Interviewer: What surface of the target does this binder cover?

Designer: A largely helical patch and its neighbouring loops on a DUF3024 domain-containing protein from Alphaproteobacteria. The binder is a nanobody, numbered sequentially along its chain rather than by an antibody scheme. All structures and binding effects here are computed predictions, not laboratory measurements.

Interviewer: The target sequence is: MYDLRMLYDETVARIEAFDDANGGGVGSYKNKGSCHLYLLETEAPIARLKPTGNGDEVRLGYWSHRRKWEDIDDMGGVVMPLDDALEFIANEAIFWTWT

The starting design is: QVQLVESGGGLVQAGGSLRLSCVVSGSTSRTSIIGWYRQAPGKQRELVAAIGGGGQTIYVDSVKGRFTISKDNAKKTVYLQMNSLKPEDTADYFCNLRRAFRPSVEVWGQGTQVTVSS

Folding the sequences together gives this model.
């Protein structure tokens, strides 16, 4: 019981629930404190979510045609609560087109 | 069932403009991504521009500043405004629909030819 709760990652669980609600196909993992989203079928990167330390706020990154993580805007990235970030990812072509 | 019909191609002089239309029949959603691709003879099909359900646009570097993708949700139509056309833009232009989460499941239109003469 205790060990199961310590393995539970709320951010990963919320991402998985969001993916299931949208038909599946996206995996996630933690890397150096960030959550990375990828396509299950190709392993192509989709998005990087970096926690800001303020609640569930994350800074979004996308995998660019230059084969590197880039911020959404010129000021070091777009920041929003996790659920808003997931909806933004679902709605915007930049996360799905270069993959 | 979704179908895509392109129109607006033709012959144009270098420096000229064309507007392509892609009419979408069937349902779309907030996760729909509509893109324009092109294929010149002997080359691979390449992305030109795409627009998502949230309205964010992307462009390849070779057309940035010259081409604009937009949509009219009421008409279920996605446009590609092509300005300052060059002979290198000569290609068949295809409309494509993909979905977030399952981008490999896609629908293509039949294409519309754009020929840019010098």
């Amino acid at each position: 019981m205790y060990d199961l709760r310590m393995l539970y990652d709320e951010t990963v669980a919320r991402i998985e629930a969001f993916d299931d609600a949208n038909g599946g196909g996206v995996g996630s993992y933690k890397n150096k404190g960030s959550c990375h989203l990828y396509l299950l079928e190709t392993e192509a990167p989709i998005a990087r979510l970096k926690p800001t330390g303020n609640g569930d706020e994350v800074r979004l990154g996308y995998w660019s045609h230059r084969r590197k993580w880039e911020d959404i805007d010129d000021m070091g990235g777009v920041v929003m609560p996790l659920d808003d970030a997931l909806e933004f990812i679902a709605n915007e072509a930049i996360f799905w087109t270069w993959t | 069932q979704v179908q895509l019909v392109e129109s607006g191609g033709g012959l144009v002089q270098a420096g000229g403009s064309l507007r392509l239309s892609c009419v979408v029949s069937g349902s779309t959603s907030r996760t729909s991504i509509i893109g324009w691709y092109r294929q010149a003879p002997g080359k691979q099909r390449e992305l030109v521009a795409a627009i998502g359900g949230g309205g964010q646009t992307i462009y390849v570097d070779s057309v940035k500043g010259r081409f604009t993708i937009s949509k009219d949700n009421a008409k279920k139509t996605v446009y590609l405004q092509m300005n300052s056309l060059k002979p290198e833009d000569t290609a068949d232009y295809f409309c494509n629909l993909r979905r977030a989460f399952r981008p490999s499941v896609e629908v293509w239109g039949q294409g519309t030819q754009v020929t840019v003469s010098s």

In the binder's CDR3 loop, P103 rests against target L39. What does P103->M do to affinity?

Designer: It lowers predicted affinity sharply, and the model cannot place the binder reliably. Methionine may be too long for this spot, or may change the loop's shape.

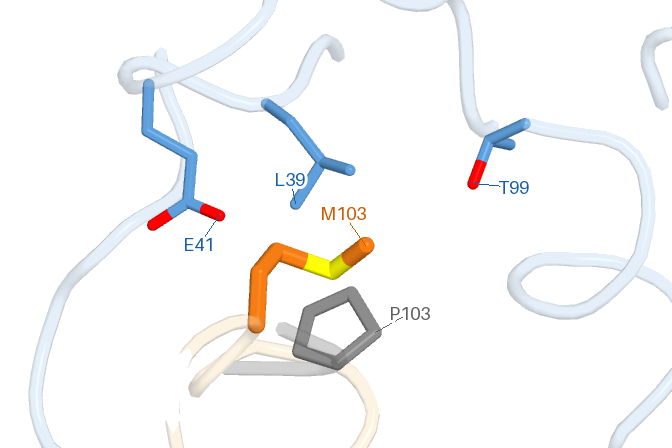
P103->M overlaid on the earlier pose near target L39, E41 and T99, with the old side chain gray, the new one orange and target residues blue. Here and below, any dashes link polar atoms that lie close in one sampled model; the discussion ignores those that don't recur across predictions.

Interviewer: Binder G53, in CDR2, forms a backbone hydrogen bond with target N91, while F101, in CDR3, nestles among target F18, D19, N22, V26, A90 and W96. After G53->A + F101->Q, does the binder bind more or less avidly?

Designer: Much less avidly in the prediction, with no dependable pose. Polar glutamine probably suits that largely hydrophobic pocket poorly, and alanine could strain the glycine turn. Their effects cannot be separated.

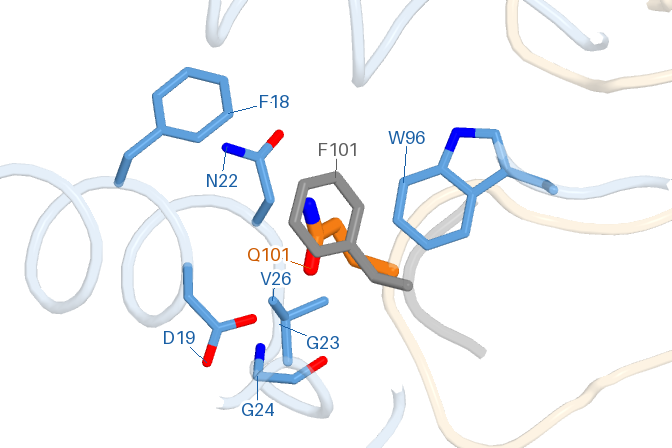
F101->Q overlaid on the earlier pose near target F18, V26 and W96.

Interviewer: Binder I58, in CDR2, lies against target I94, T97 and W98. Would I58->L hurt binding?

Designer: Yes, it's predicted to hurt, and the placement becomes uncertain. Leucine is just as greasy but branches farther from the backbone, so shape seems to matter here.

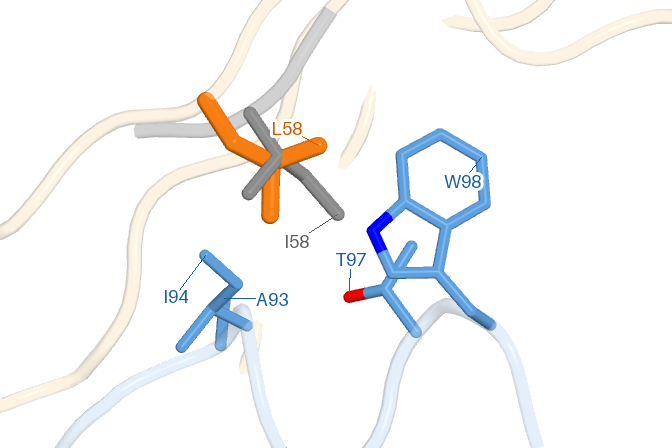
I58->L beside target A93, I94, T97 and W98.

Interviewer: Take I58 again, along with CDR3's R102, which hydrogen-bonds to the backbone of target G23. Does I58->P + R102->I strengthen the binder's hold?

Designer: Yes, predicted binding strengthens, making this the best design so far. P58 keeps isoleucine's partners and adds target A93, while I102 only grazes target G23 and G25. Binder G55 gains a backbone hydrogen bond to target E92, and binder D61 bonds to target H65. Binder R30 and T31 lose contact with target N91 and A90, respectively. Proline's compact ring may seat CDR2 better, but neither mutation can take sole credit.

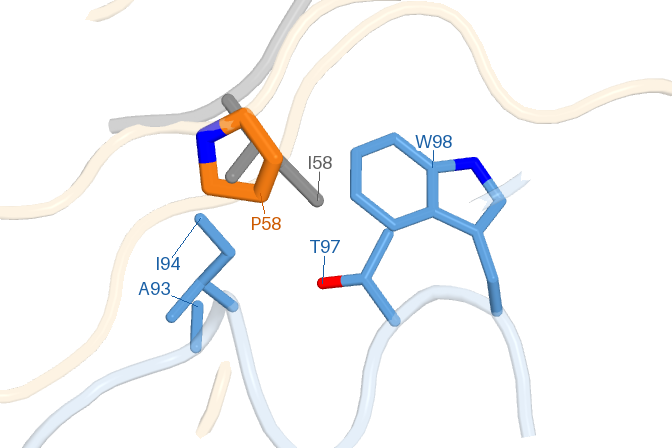
I58->P beside target A93, I94, T97 and W98.

Interviewer: In that design, CDR3's R98 only brushes target W96 and T97. What does R98->Y do to affinity?

Designer: Predicted affinity falls steeply, and no trustworthy pose emerges. Such light contacts don't explain that, though a rigid ring might fit less easily than flexible arginine.

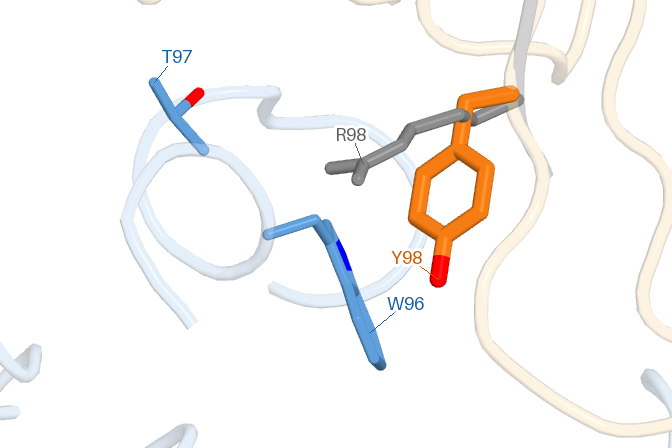
R98->Y overlaid on the earlier pose near target W96 and T97.

Interviewer: Binder F101 occupies its pocket and now also has a backbone bond to target G25. After F101->M, is binding more or less avid?

Designer: Far less avid, the model suggests, and the docking is unresolved. Methionine is hydrophobic, but probably cannot replace a flat ring against target F18 and W96.

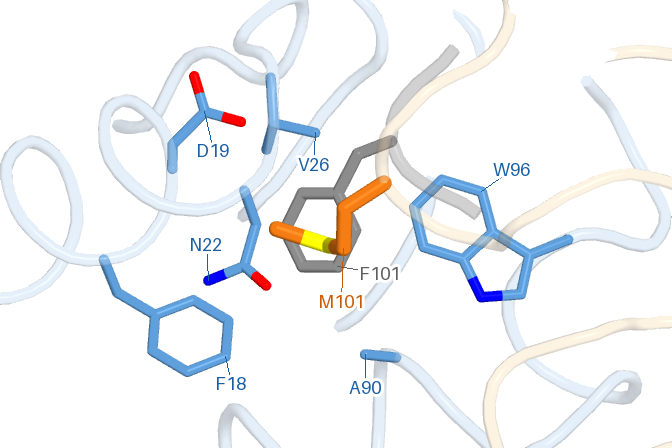
F101->M among target F18, V26, A90 and W96.

Interviewer: In CDR2, I51 skims target A93, and G55 has its backbone bond to target E92. Would I51->W + G55->N hurt?

Designer: Yes, it's predicted to hurt badly, leaving no credible placement. Tryptophan could crowd the loop's base, or asparagine could alter its turn.

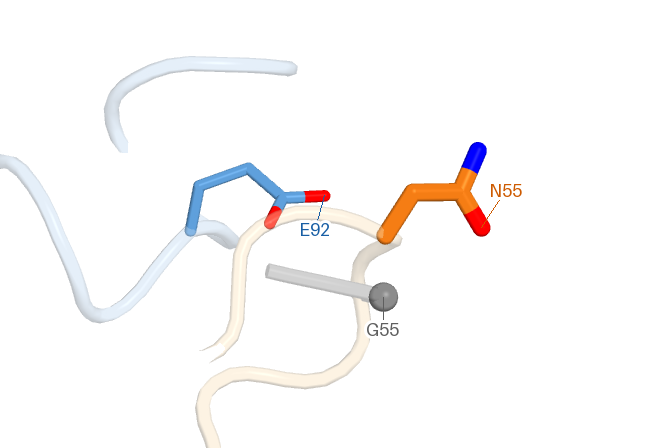
G55->N near target E92.

Interviewer: Binder P103 still leans on target L39. Does P103->N strengthen the hold?

Designer: No, predicted binding gets much weaker, without a settled pose. Polar asparagine fares poorly just as greasy methionine does, which suggests a problem of space or loop shape.

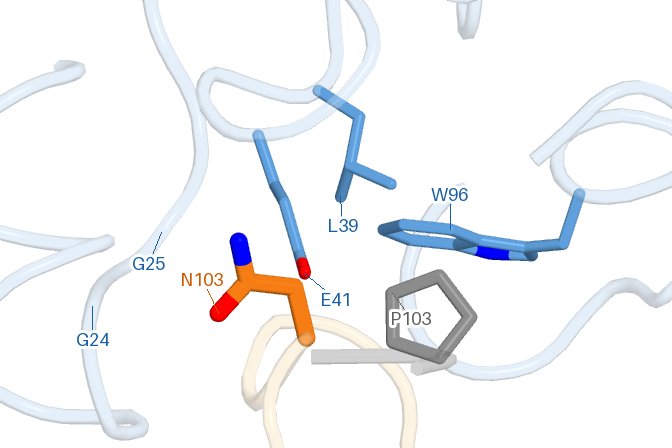
P103->N near target G24, G25, L39, E41 and W96.

Interviewer: Binder Y59, in CDR2, makes only glancing contact with target W98. What does Y59->F do to affinity?

Designer: It greatly lowers predicted affinity, and the pose becomes unreliable. Only a hydroxyl is removed, and the target contacts don't explain why that matters.

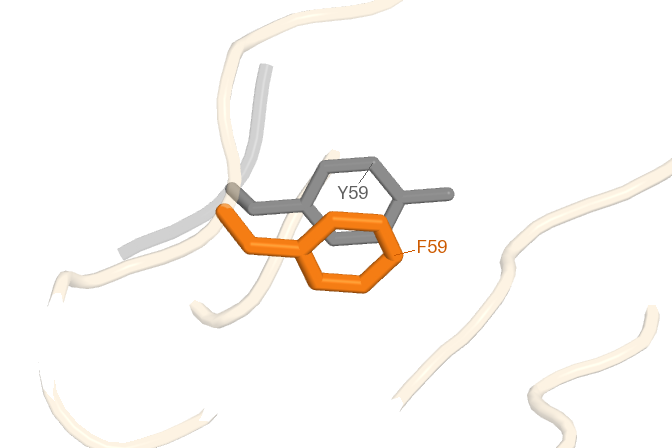
Y59->F overlaid on the earlier pose, with no target residue close enough to draw.

Interviewer: Also in CDR2, G52 grazes target N91 and A93. Q56 lies against target I72, E92 and I94, with a backbone bond to E92. After G52->A + Q56->F, is binding more or less avid?

Designer: Much less avid, by the prediction, with no convincing arrangement. Both add bulk where the loop runs close to the target, so either might crowd it.

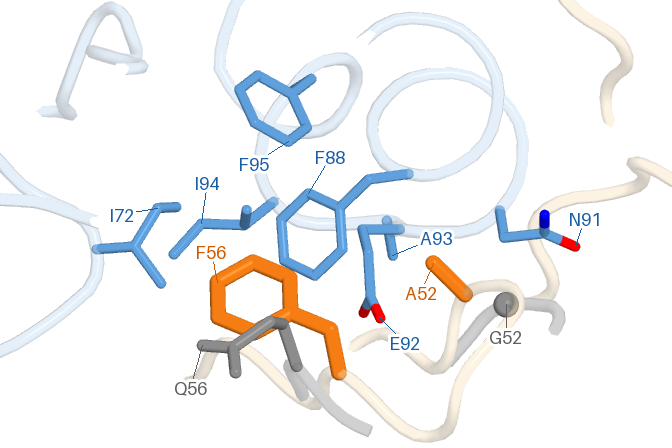
G52->A + Q56->F overlaid on the earlier pose near target I72, N91, E92, A93 and I94.

Interviewer: CDR2's A50 lightly touches target A93 and T97, and G55 bonds to target E92. Would A50->Q + G55->M hurt?

Designer: Yes, the predicted loss is large, and the binder finds no clear position. Two long side chains replace tiny ones, perhaps holding CDR2 off the surface.

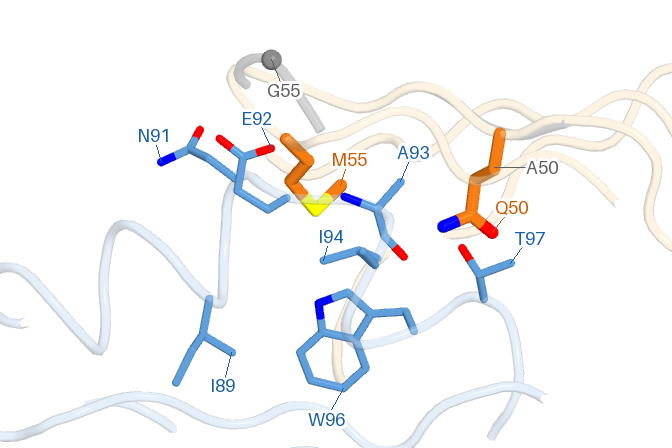
A50->Q + G55->M overlaid on the earlier pose near target E92, A93 and T97.

Interviewer: Return to binder P103, against target L39. Does P103->G strengthen the hold?

Designer: Yes, binding is predicted to strengthen, and this becomes the best design so far, keeping P58 and I102. G103 hardly reaches L39, and binder S104 loses its hydrogen bond to target E41. However, binder F101 gains a backbone bond to target G24 and contact with I89. Glycine probably gives the loop room and freedom to seat F101, which methionine and asparagine would not.

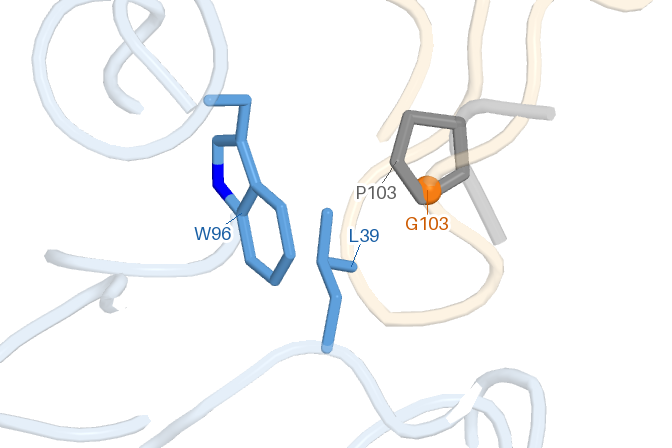
P103->G near target L39 and W96.

Interviewer: Binder A50 now rests on target T97, and Y59 still brushes target W98. What does A50->S + Y59->M do to affinity?

Designer: Predicted affinity drops heavily. S50 only skims target A93 and T97, and M59 has no lasting target contact. Binder S104 regains its bond to target E41, but binder D61 and I102 lose their packing against target H65 and G23. The interface seems to loosen, though either mutation could be responsible.

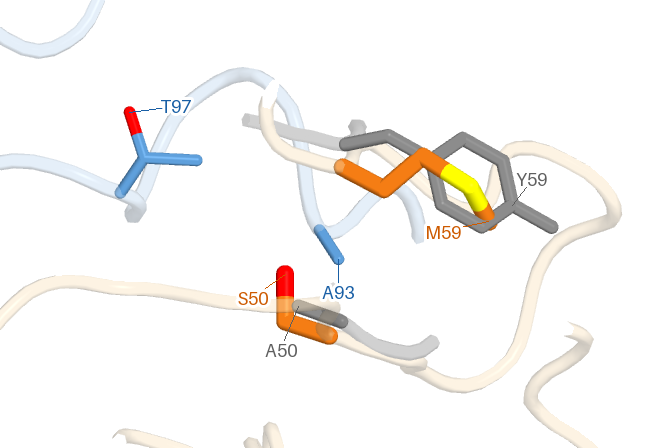
A50->S + Y59->M near target A93 and T97.

Interviewer: Binder Q56 meets target I72, E92 and I94, while CDR3's R99 has no consistent partner on the target. After Q56->F + R99->Q, is binding more or less avid?

Designer: Less avid, the model indicates. F56 keeps target I72, E92 and the backbone bond, but trades I94 for F88. Q99 still makes no steady contact, and binder D61 loses target H65. The ring can evidently be accommodated, perhaps at the cost of those contacts, though R99->Q may contribute.

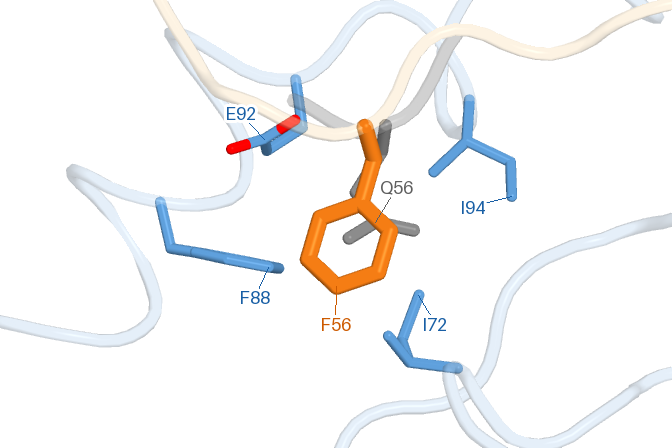
Q56->F among target I72, F88, E92 and I94.

Interviewer: Binder P58 covers target A93, I94, T97 and W98. F101 fills its pocket, with backbone bonds to target G24 and G25. Would P58->A + F101->Y hurt?

Designer: Yes, it's predicted to hurt severely, and the pose is left in doubt. Alanine offers less packing surface, and tyrosine's hydroxyl may not fit the pocket, but neither is tested alone.

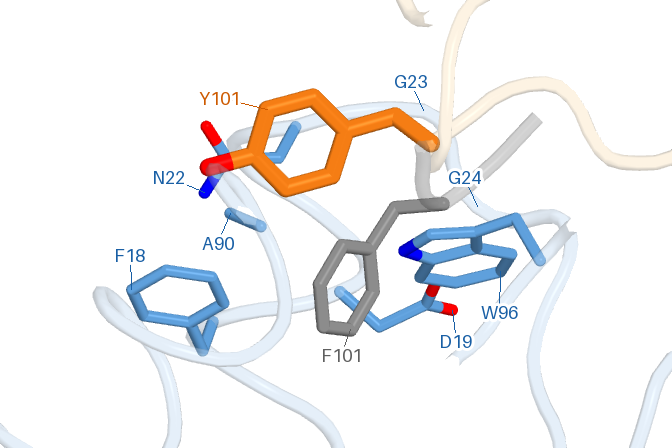
F101->Y overlaid on the earlier pose near target F18, D19, N22 and W96.

Interviewer: With the same pocket around binder F101, does F101->L alone strengthen the hold?

Designer: No, predicted binding gets far weaker, with no secure placement. As with methionine, hydrophobicity seems insufficient without phenylalanine's size and flatness.

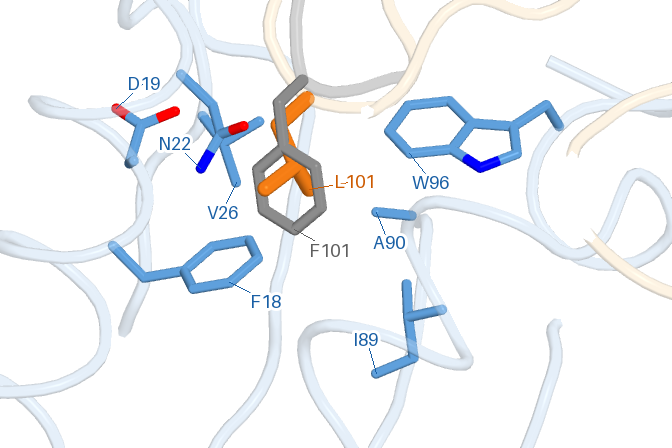
F101->L among target F18, V26, I89, A90 and W96.

Interviewer: Binder Q56 and P58 flank target I94, with Q56 also bonded to target E92. What does Q56->S + P58->Y do to affinity?

Designer: It lowers predicted affinity a great deal. S56 hydrogen-bonds to target E92 and the N91 backbone, but Y58 retains only I94. Binder G53, G54 and G55 all lose their backbone bonds to the target. The large ring may prop the loop away, though serine could share the blame.

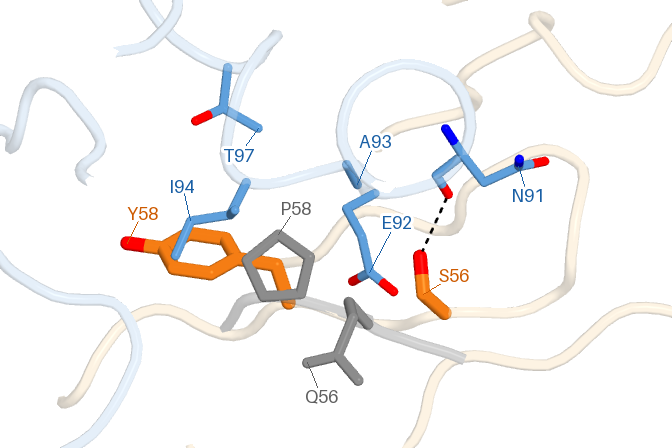
Q56->S + P58->Y near target N91, E92, I94 and T97, with the old binder overlaid on the new pose.

Interviewer: Binder G55 bonds to target E92, and P58 sits on the patch around target I94. After G55->S + P58->F, is binding more or less avid?

Designer: Far less avid in the model, and the binder shifts position. S55 has no stable contact, F58 meets target Y2 instead, and binder Q56 loses target I94. That again suggests too little room for an aromatic at 58, without isolating it.

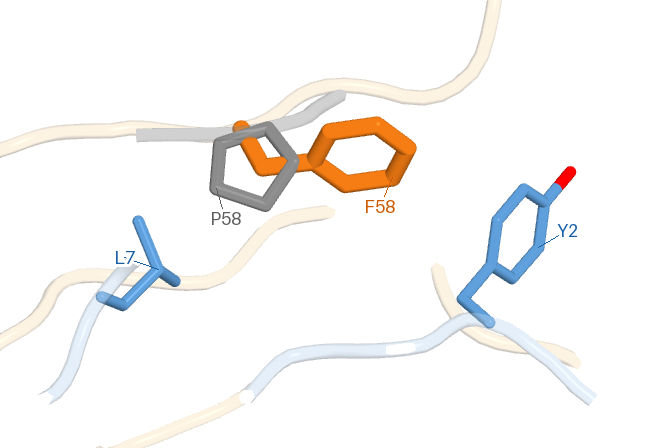
P58->F near target Y2 and L7, with the old binder overlaid on the new pose.

Interviewer: Binder I51 only just reaches target A93. Would I51->L hurt?

Designer: Yes, a large loss is predicted, with no reliable docking. That faint contact doesn't explain it, though isoleucine may support CDR2 from within.

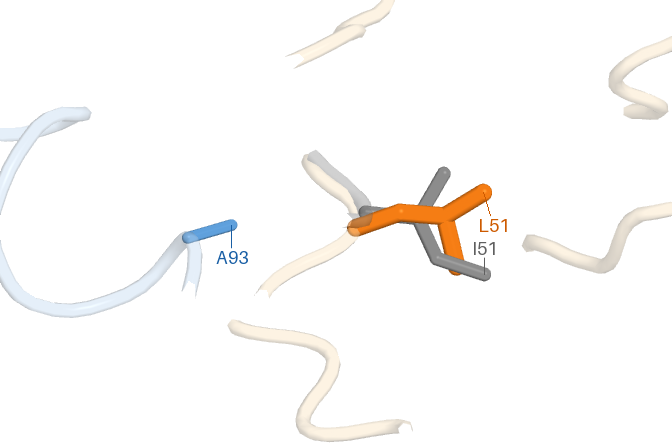
I51->L overlaid on the earlier pose near target A93.

Interviewer: Which design comes out best overall?

Designer: The one carrying I58->P + R102->I + P103->G. It is predicted to bind far better than the start, although its modelled interface is only moderately certain.

Its sequence is: QVQLVESGGGLVQAGGSLRLSCVVSGSTSRTSIIGWYRQAPGKQRELVAAIGGGGQTPYVDSVKGRFTISKDNAKKTVYLQMNSLKPEDTADYFCNLRRAFIGSVEVWGQGTQVTVSS

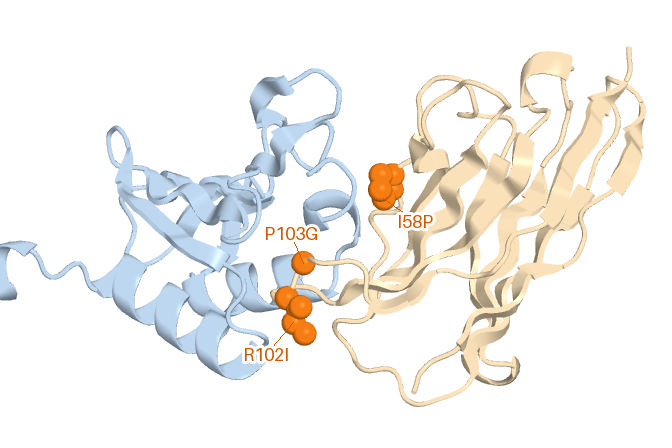
The final complex, with the target pale blue, the binder pale orange and side chains that differ from the start as orange spheres.

Interviewer: So what does this target want from a binder?

Designer: The predictions favor phenylalanine at binder 101, in the pocket lined by target F18, V26, I89, A90 and W96, with glycine at 103 apparently helping it settle. They favor a glycine-rich CDR2 whose backbone bonds to target N91 and E92, glutamine at 56, and compact proline at 58 against target A93, I94, T97 and W98. That proline's gain comes paired with isoleucine at 102. Around these, binder I33 and L47 supply hydrophobic contact, R30 forms a salt bridge with target E87, D61 bonds to target H65, and R98 bonds to the target W96 backbone.

They argue against replacing F101, putting methionine or asparagine at 103, and adding bulk to CDR2. Even conservative changes at binder I51 and Y59 are predicted to be costly, so a residue with little target contact is not necessarily free to change.